Engineer: The target is a cyclase family protein from Halobacteria, or possibly one domain of it: MTLYDLTRQVEDGMPTYPGDPEVRVTPHATADADGYRVTALELGTHAGTHVDAPSHVLEDGATLGEFDLDTFRFGARVVDVPNLGPRGVITPEAVPDAGVDLVLFHTGWDEHWGTDRYREHPYLSREAAERCARRGLAVGLDCFSPDPTPDPNAEVGGGGQEEDDHDRRNWAHGRRDDYSDYGAPAHRALLGAELLVFENLVGLGRLPERCTVSAFPLRVDADGAPARVVAETGTRGAE

The starting minibinder is: MTIQEAIQAFRRFAKRHGIKEMKIALRLEPGQGRKWVFVDQNGREHVADNVEEFRRLLARWLRENER

Analyst: Every structure here is a prediction, and every verdict on binding is computed from those structures rather than measured.

Engineer: The first variant swaps Q to P at binder position 4 and A to E at position 25. What happens?

Analyst: Q4, in the first helix, hydrogen-bonds to the backbone of the target's A189 and rests on G192. A25, in the first strand, only grazes the target's D68. The modelled interface deteriorates sharply, and no reliable binding pose emerges. Proline cannot donate that hydrogen bond, and glutamate may be repelled by D68, but either swap could be responsible.

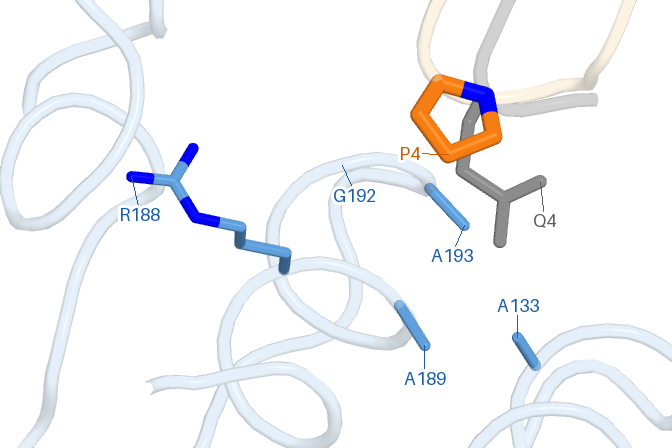
Q to P at position 4 near the target's A189, G192 and A193, with the old side chain gray, the new one orange and target residues blue. Only one of the repeated predictions is pictured each time, with dashes for its possible hydrogen bonds; the discussion ignores those that don't recur across predictions.

Engineer: What about Q to P at position 4 alone?

Analyst: This isolates the glutamine that reaches the target's A189. Predicted affinity falls, though less steeply, and the pose is again uncertain. The missing side-chain amide probably matters, and proline may also disturb the helix. The comparison suggests that E25 added harm of its own.

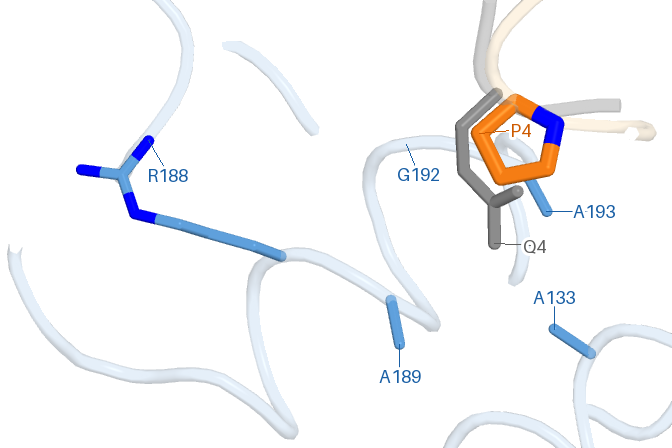
Q to P at position 4, with the target's R188, A189, G192 and A193.

Engineer: Take L to F at position 26 with R to E at position 27.

Analyst: Both are in the first strand. The backbone of L26 hydrogen-bonds to the target's T71, while R27 brushes D70. The pair underperforms badly in silico, with no dependable placement on the target. A bulky ring could crowd the strand, or the reversed charge could be unwelcome beside D70.

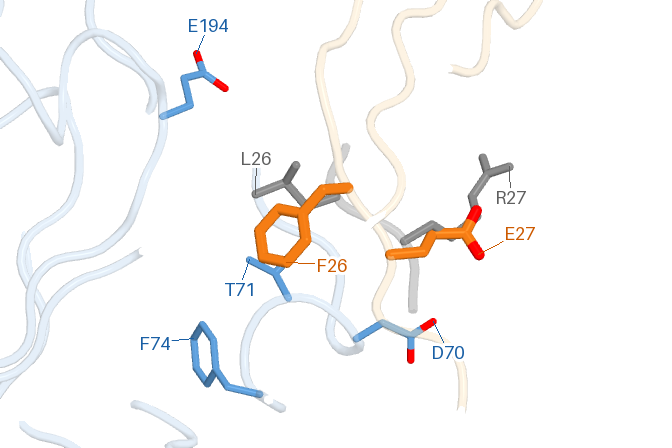
L to F at position 26 and R to E at position 27, laid onto the earlier design's pose by the target's D70, T71, F74 and E194.

Engineer: And K to Q at position 15 with R to M at position 34?

Analyst: K15, in the first helix, forms a salt bridge with the target's D60. R34, in the second strand, hydrogen-bonds to the backbone of the target's T71 and R73 and lies against F74 and D101. The change is expected to hurt greatly, and the binder finds no convincing pose. Both swaps remove a positive charge facing acidic residues, and methionine's side chain donates no hydrogen bonds, so both are suspects.

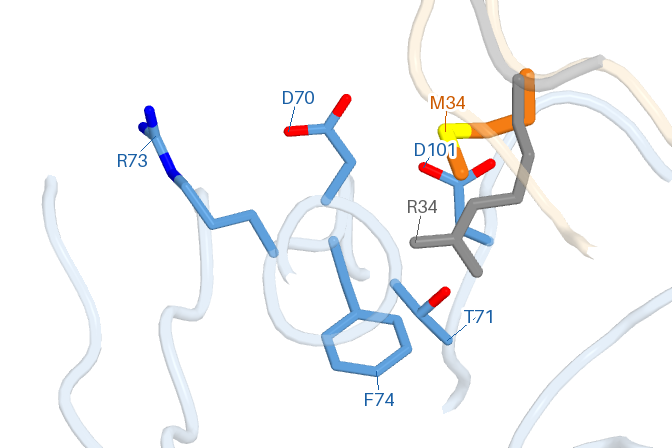
R to M at position 34, laid onto the earlier design's pose among the target's T71, R73, F74 and D101.

Engineer: How does Q to T at position 4 fare with R to H at position 11?

Analyst: Besides Q4's bond to the target's A189, this affects the salt bridges from R11, in the same helix, to the target's E66 and E194. Predicted affinity falls a long way, and the arrangement cannot be trusted. Threonine may be too short to replace glutamine, and histidine is shorter than arginine and usually uncharged. Their effects can't be separated here.

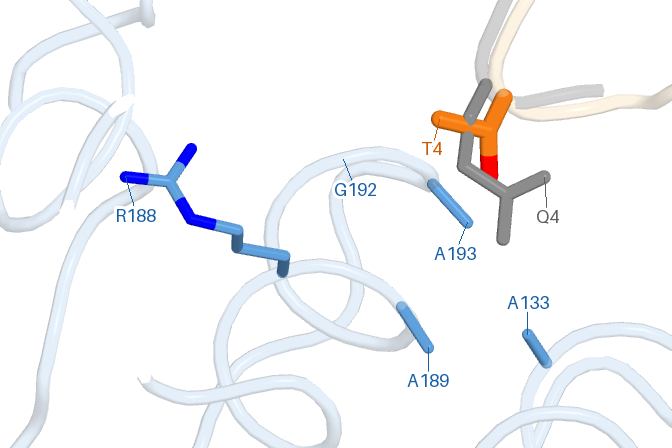
Q to T at position 4, beside the target's A189, G192 and A193.

Engineer: Suppose the only swap is R to E at position 27.

Analyst: R27 makes just glancing contact with the target's D70, yet the swap is expected to reduce affinity, and it leaves the pose unresolved. Charge acts at a distance, so even a peripheral glutamate may be repelled by this acidic surface.

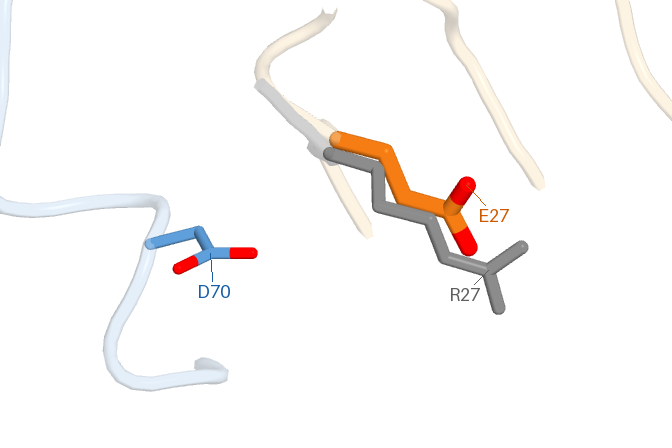
R to E at position 27, next to the target's D70.

Engineer: What does R to H at position 34 do?

Analyst: It replaces the arginine that bonds to the backbone of the target's T71 and R73. The modelled interface improves greatly, and this becomes the current lead. H34 hydrogen-bonds to the backbone of the target's D70 and R73, nestles against T71, F74 and D101, and bonds to D101 through its own backbone. A compact polar ring seems to fit more snugly than a long, flexible chain. That apparently outweighs the contacts lost between binder I24 and target E194, and between binder V51 and target R134.

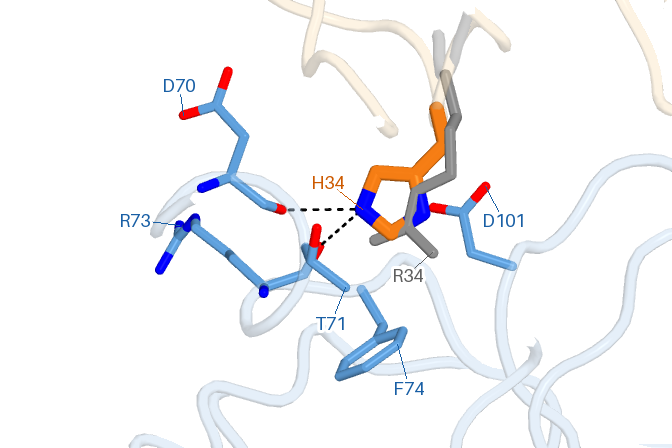
R to H at position 34, surrounded by the target's D70, T71, R73, F74 and D101.

Engineer: Building on H34, consider Q to P at position 4 with L to Q at position 26.

Analyst: In the current lead, Q4 bonds to the target's A189 and touches G192 and A193, while L26 leans on T71. This variant underperforms in silico. Q26 keeps that contact, adds a backbone hydrogen bond to T71 and bonds to the backbone of the target's E194. P4 retains its packing but loses the A189 bond. Since proline was unfavorable alone, it is the likelier cause.

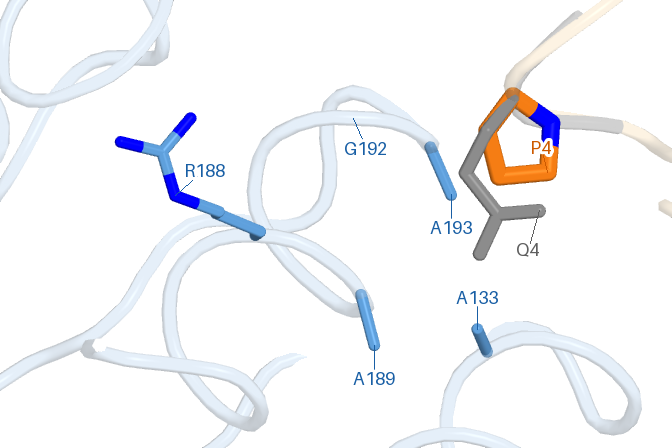
Q to P at position 4, facing the target's A189, G192 and A193.

Engineer: And Q to H at position 4?

Analyst: The same bond to the target's A189 is at stake, along with the packing around it. The modelled interface deteriorates severely, and H4 touches only the target's G192. Histidine can donate hydrogen bonds, but this spot appears to need glutamine's particular reach and flexibility.

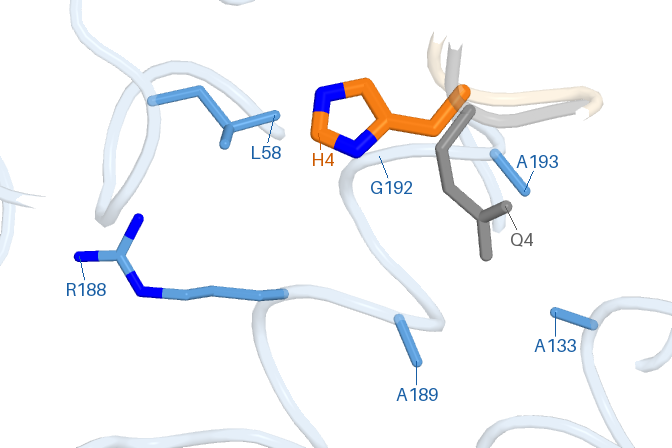
Q to H at position 4, with the target's L58, A189, G192 and A193.

Engineer: What follows from H to I at position 34?

Analyst: H34 holds the backbone of the target's D70 and R73. Replacing it is expected to reduce affinity drastically, and no credible pose remains. Isoleucine's branched hydrocarbon offers nothing to those polar groups, which probably explains the loss.

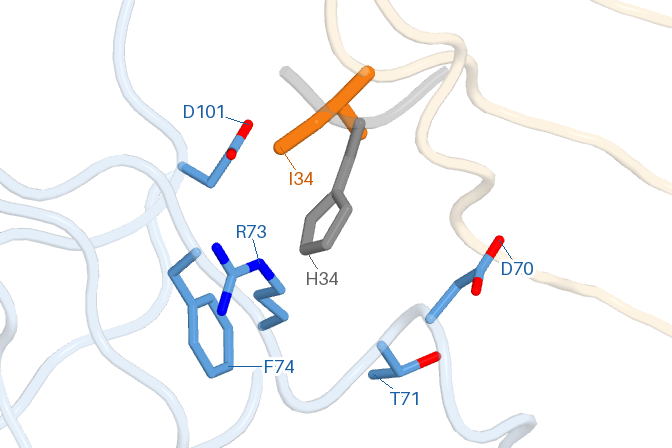
H to I at position 34, laid onto the earlier design's pose near the target's D70, R73, F74 and D101.

Engineer: How about A to E at position 25 by itself?

Analyst: The alanine hardly meets the target's D68. Predicted affinity falls steeply, with the binder's placement left in doubt. As at position 27, an acid near a target aspartate probably brings repulsion, although the added bulk could contribute.

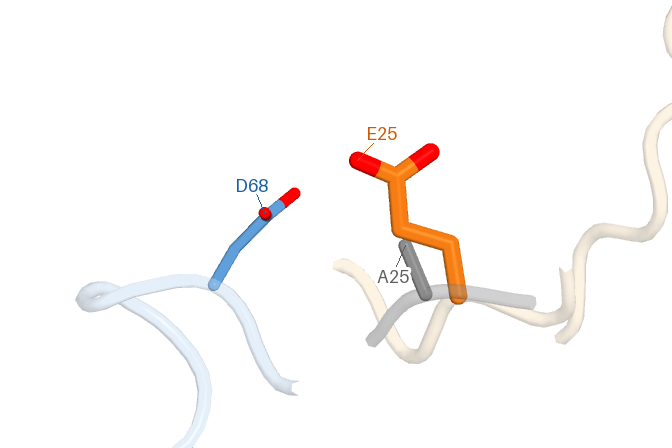
A to E at position 25, beside the target's D68.

Engineer: Take I to V at position 7 with A to I at position 25.

Analyst: I7, in the first helix, sits against the target's A193 and E194, and A25 skims D68. Together the swaps are expected to hurt. V7 loses A193, I25 still only skims D68, and binder I24 regains contact with the target's E194. The shorter valine may leave a gap, though I25 could share the blame.

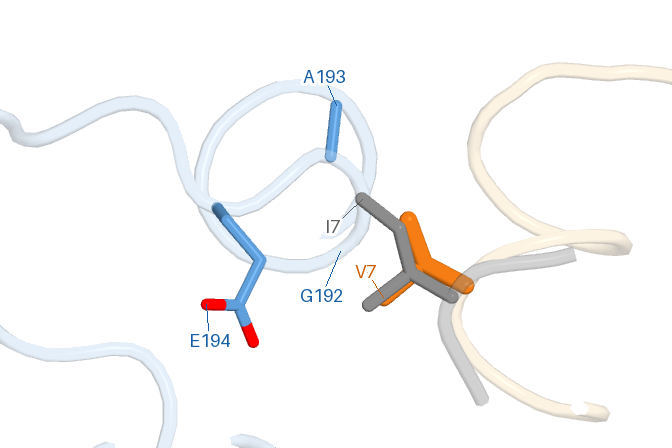
I to V at position 7, with the target's G192, A193 and E194.

Engineer: What about L to F at position 26 with W to K at position 36?

Analyst: L26 rests on the target's T71, and W36, in the second strand, covers L195. The result is a large fall in predicted affinity. F26 touches the target's T71 and E194, and binder I24 also reaches E194, but K36 finds no lasting partner. Binder I3 lets go of the target's A193, and binder V51 of R135 and G136. Losing tryptophan's broad hydrophobic face may loosen the whole patch, although crowding by F26 is also possible.

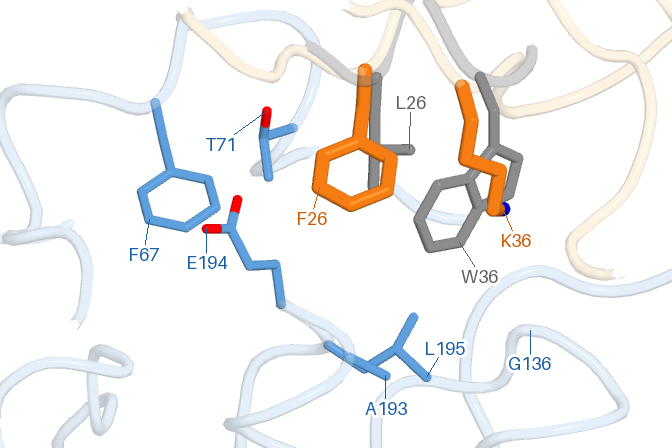
L to F at position 26 and W to K at position 36, near the target's T71, E194 and L195.

Engineer: And L to Q at position 26 with V to I at position 51?

Analyst: L26 contacts the target's T71, while V51, in the second helix, lies against R135 and G136. The pair is expected to enhance affinity, and both swaps join H34 in the current lead. Q26 stays on T71 and hydrogen-bonds to the backbone of the target's E194, while I51 touches only G136. The new bond is a plausible reason, but neither swap is isolated.

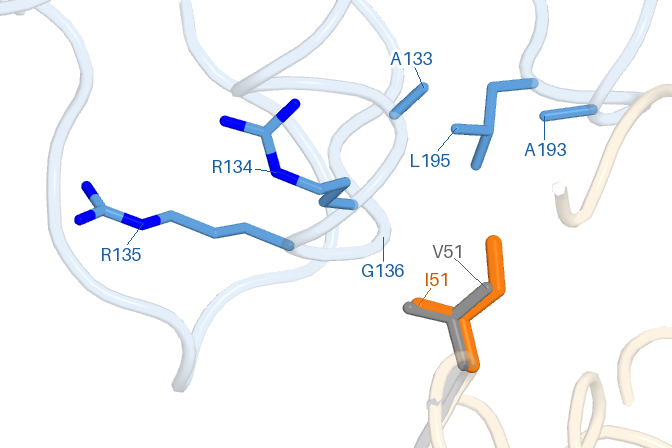
V to I at position 51, near the target's R134, R135 and G136.

Engineer: From there, what does H to M at position 34 give?

Analyst: The histidine supplies bonds to the target's D70, R73 and D101. Without it, the modelled interface deteriorates dramatically. M34 merely brushes those residues, and binder K23 loses its salt bridge to the target's D68. As with isoleucine, filling the space seems a poor substitute for hydrogen bonding.

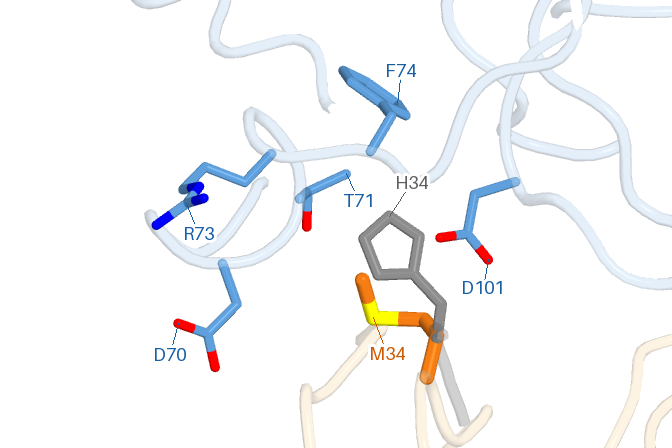
H to M at position 34, among the target's D70, T71, R73, F74 and D101.

Engineer: How does R to L at position 11 compare?

Analyst: R11 pairs with the target's E66 and E194. Leucine underperforms it in silico, keeping only a faint contact with E194. It suits a helix, but presumably lacks the length and charge that these glutamates favor.

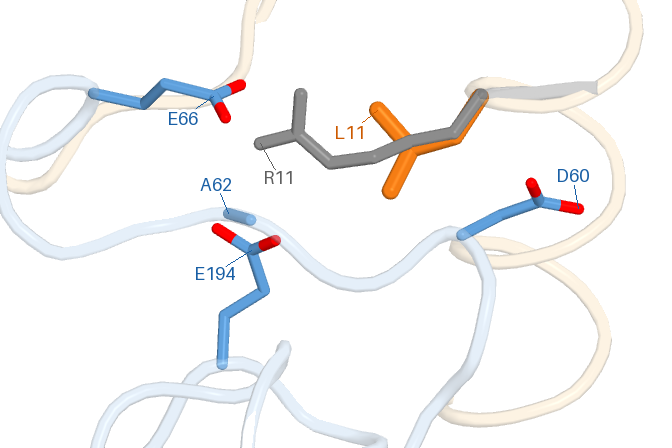
R to L at position 11, with the target's D60, E66 and E194.

Engineer: Consider R to I at position 12 with G to Y at position 31.

Analyst: R12, in the first helix, now only grazes the target's D60, and G31 sits in a loop without a consistent partner. Predicted affinity falls. Neither new residue gains a contact, though binder I24 meets the target's E194 again. The contacts don't explain this, and lost charge or a strained loop would only be guesses.

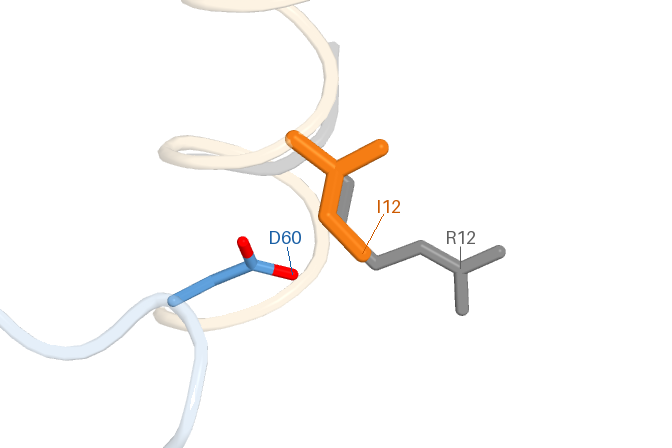
R to I at position 12, next to the target's D60.

Engineer: What about I to L at position 7 with H to R at position 34?

Analyst: I7 lies on the target's A193 and E194, and H34 combines its hydrogen bonds with packing against T71, F74 and D101. This combination is expected to hurt. L7 keeps the same partners. R34 bonds to the backbone of the target's D70 and R73 and forms a salt bridge with D101, but leaves T71 and F74. Binder K23 also parts from target D68, and binder Q26 from T71. This fits the earlier preference for histidine, though L7 may contribute.

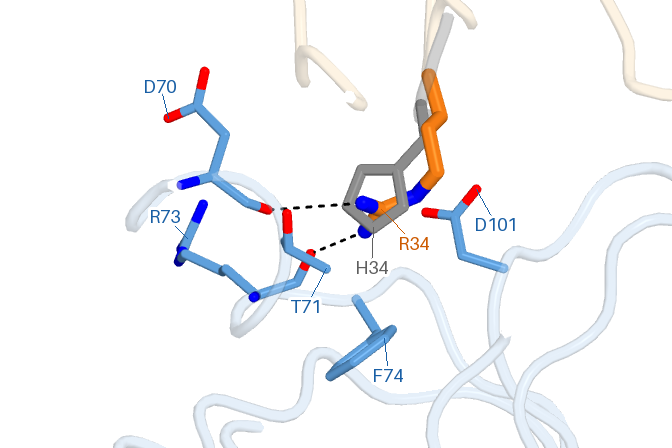
H to R at position 34, with the target's D70, T71, R73, F74 and D101.

Engineer: Which design comes out best overall?

Analyst: It carries R to H at position 34, L to Q at position 26 and V to I at position 51. It far outperforms the start in silico, and its interface is predicted with confidence.

Its sequence is: MTIQEAIQAFRRFAKRHGIKEMKIAQRLEPGQGHKWVFVDQNGREHVADNIEEFRRLLARWLRENER

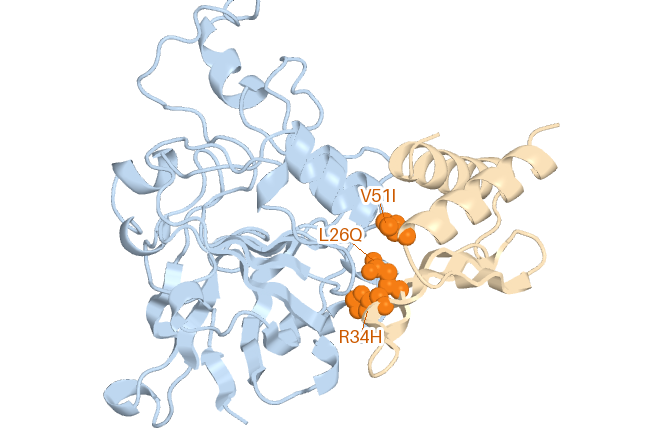
The whole final complex, with the target pale blue, the binder pale orange and the side chains that differ from the start as orange spheres.

Engineer: So what does this target want from a binder?

Analyst: The predictions favor well-fitted hydrogen bonds to its exposed backbone. Histidine at binder position 34 serves the target's D70 and R73, and glutamine at 4 reaches A189. Glutamine at 26 bonds to the target's E194, though its benefit appears only alongside I51.

They also favor positive charges facing the target's acids, with binder R11 at E66 and E194, K15 at D60 and K23 at D68. Hydrophobic side chains complete the modelled interface, with binder I3 and I7 on the target's A193, L28 on D70 and R73, W36 on L195 and I51 on G136. Of all these, only R11 has a single-swap test behind it.

The predictions argue against glutamate at binder positions 25 and 27, nonpolar residues at 11 and 34, and proline or histidine at 4. On the weaker evidence of paired swaps, they also discourage shortening I7, replacing W36 with lysine or putting phenylalanine at 26.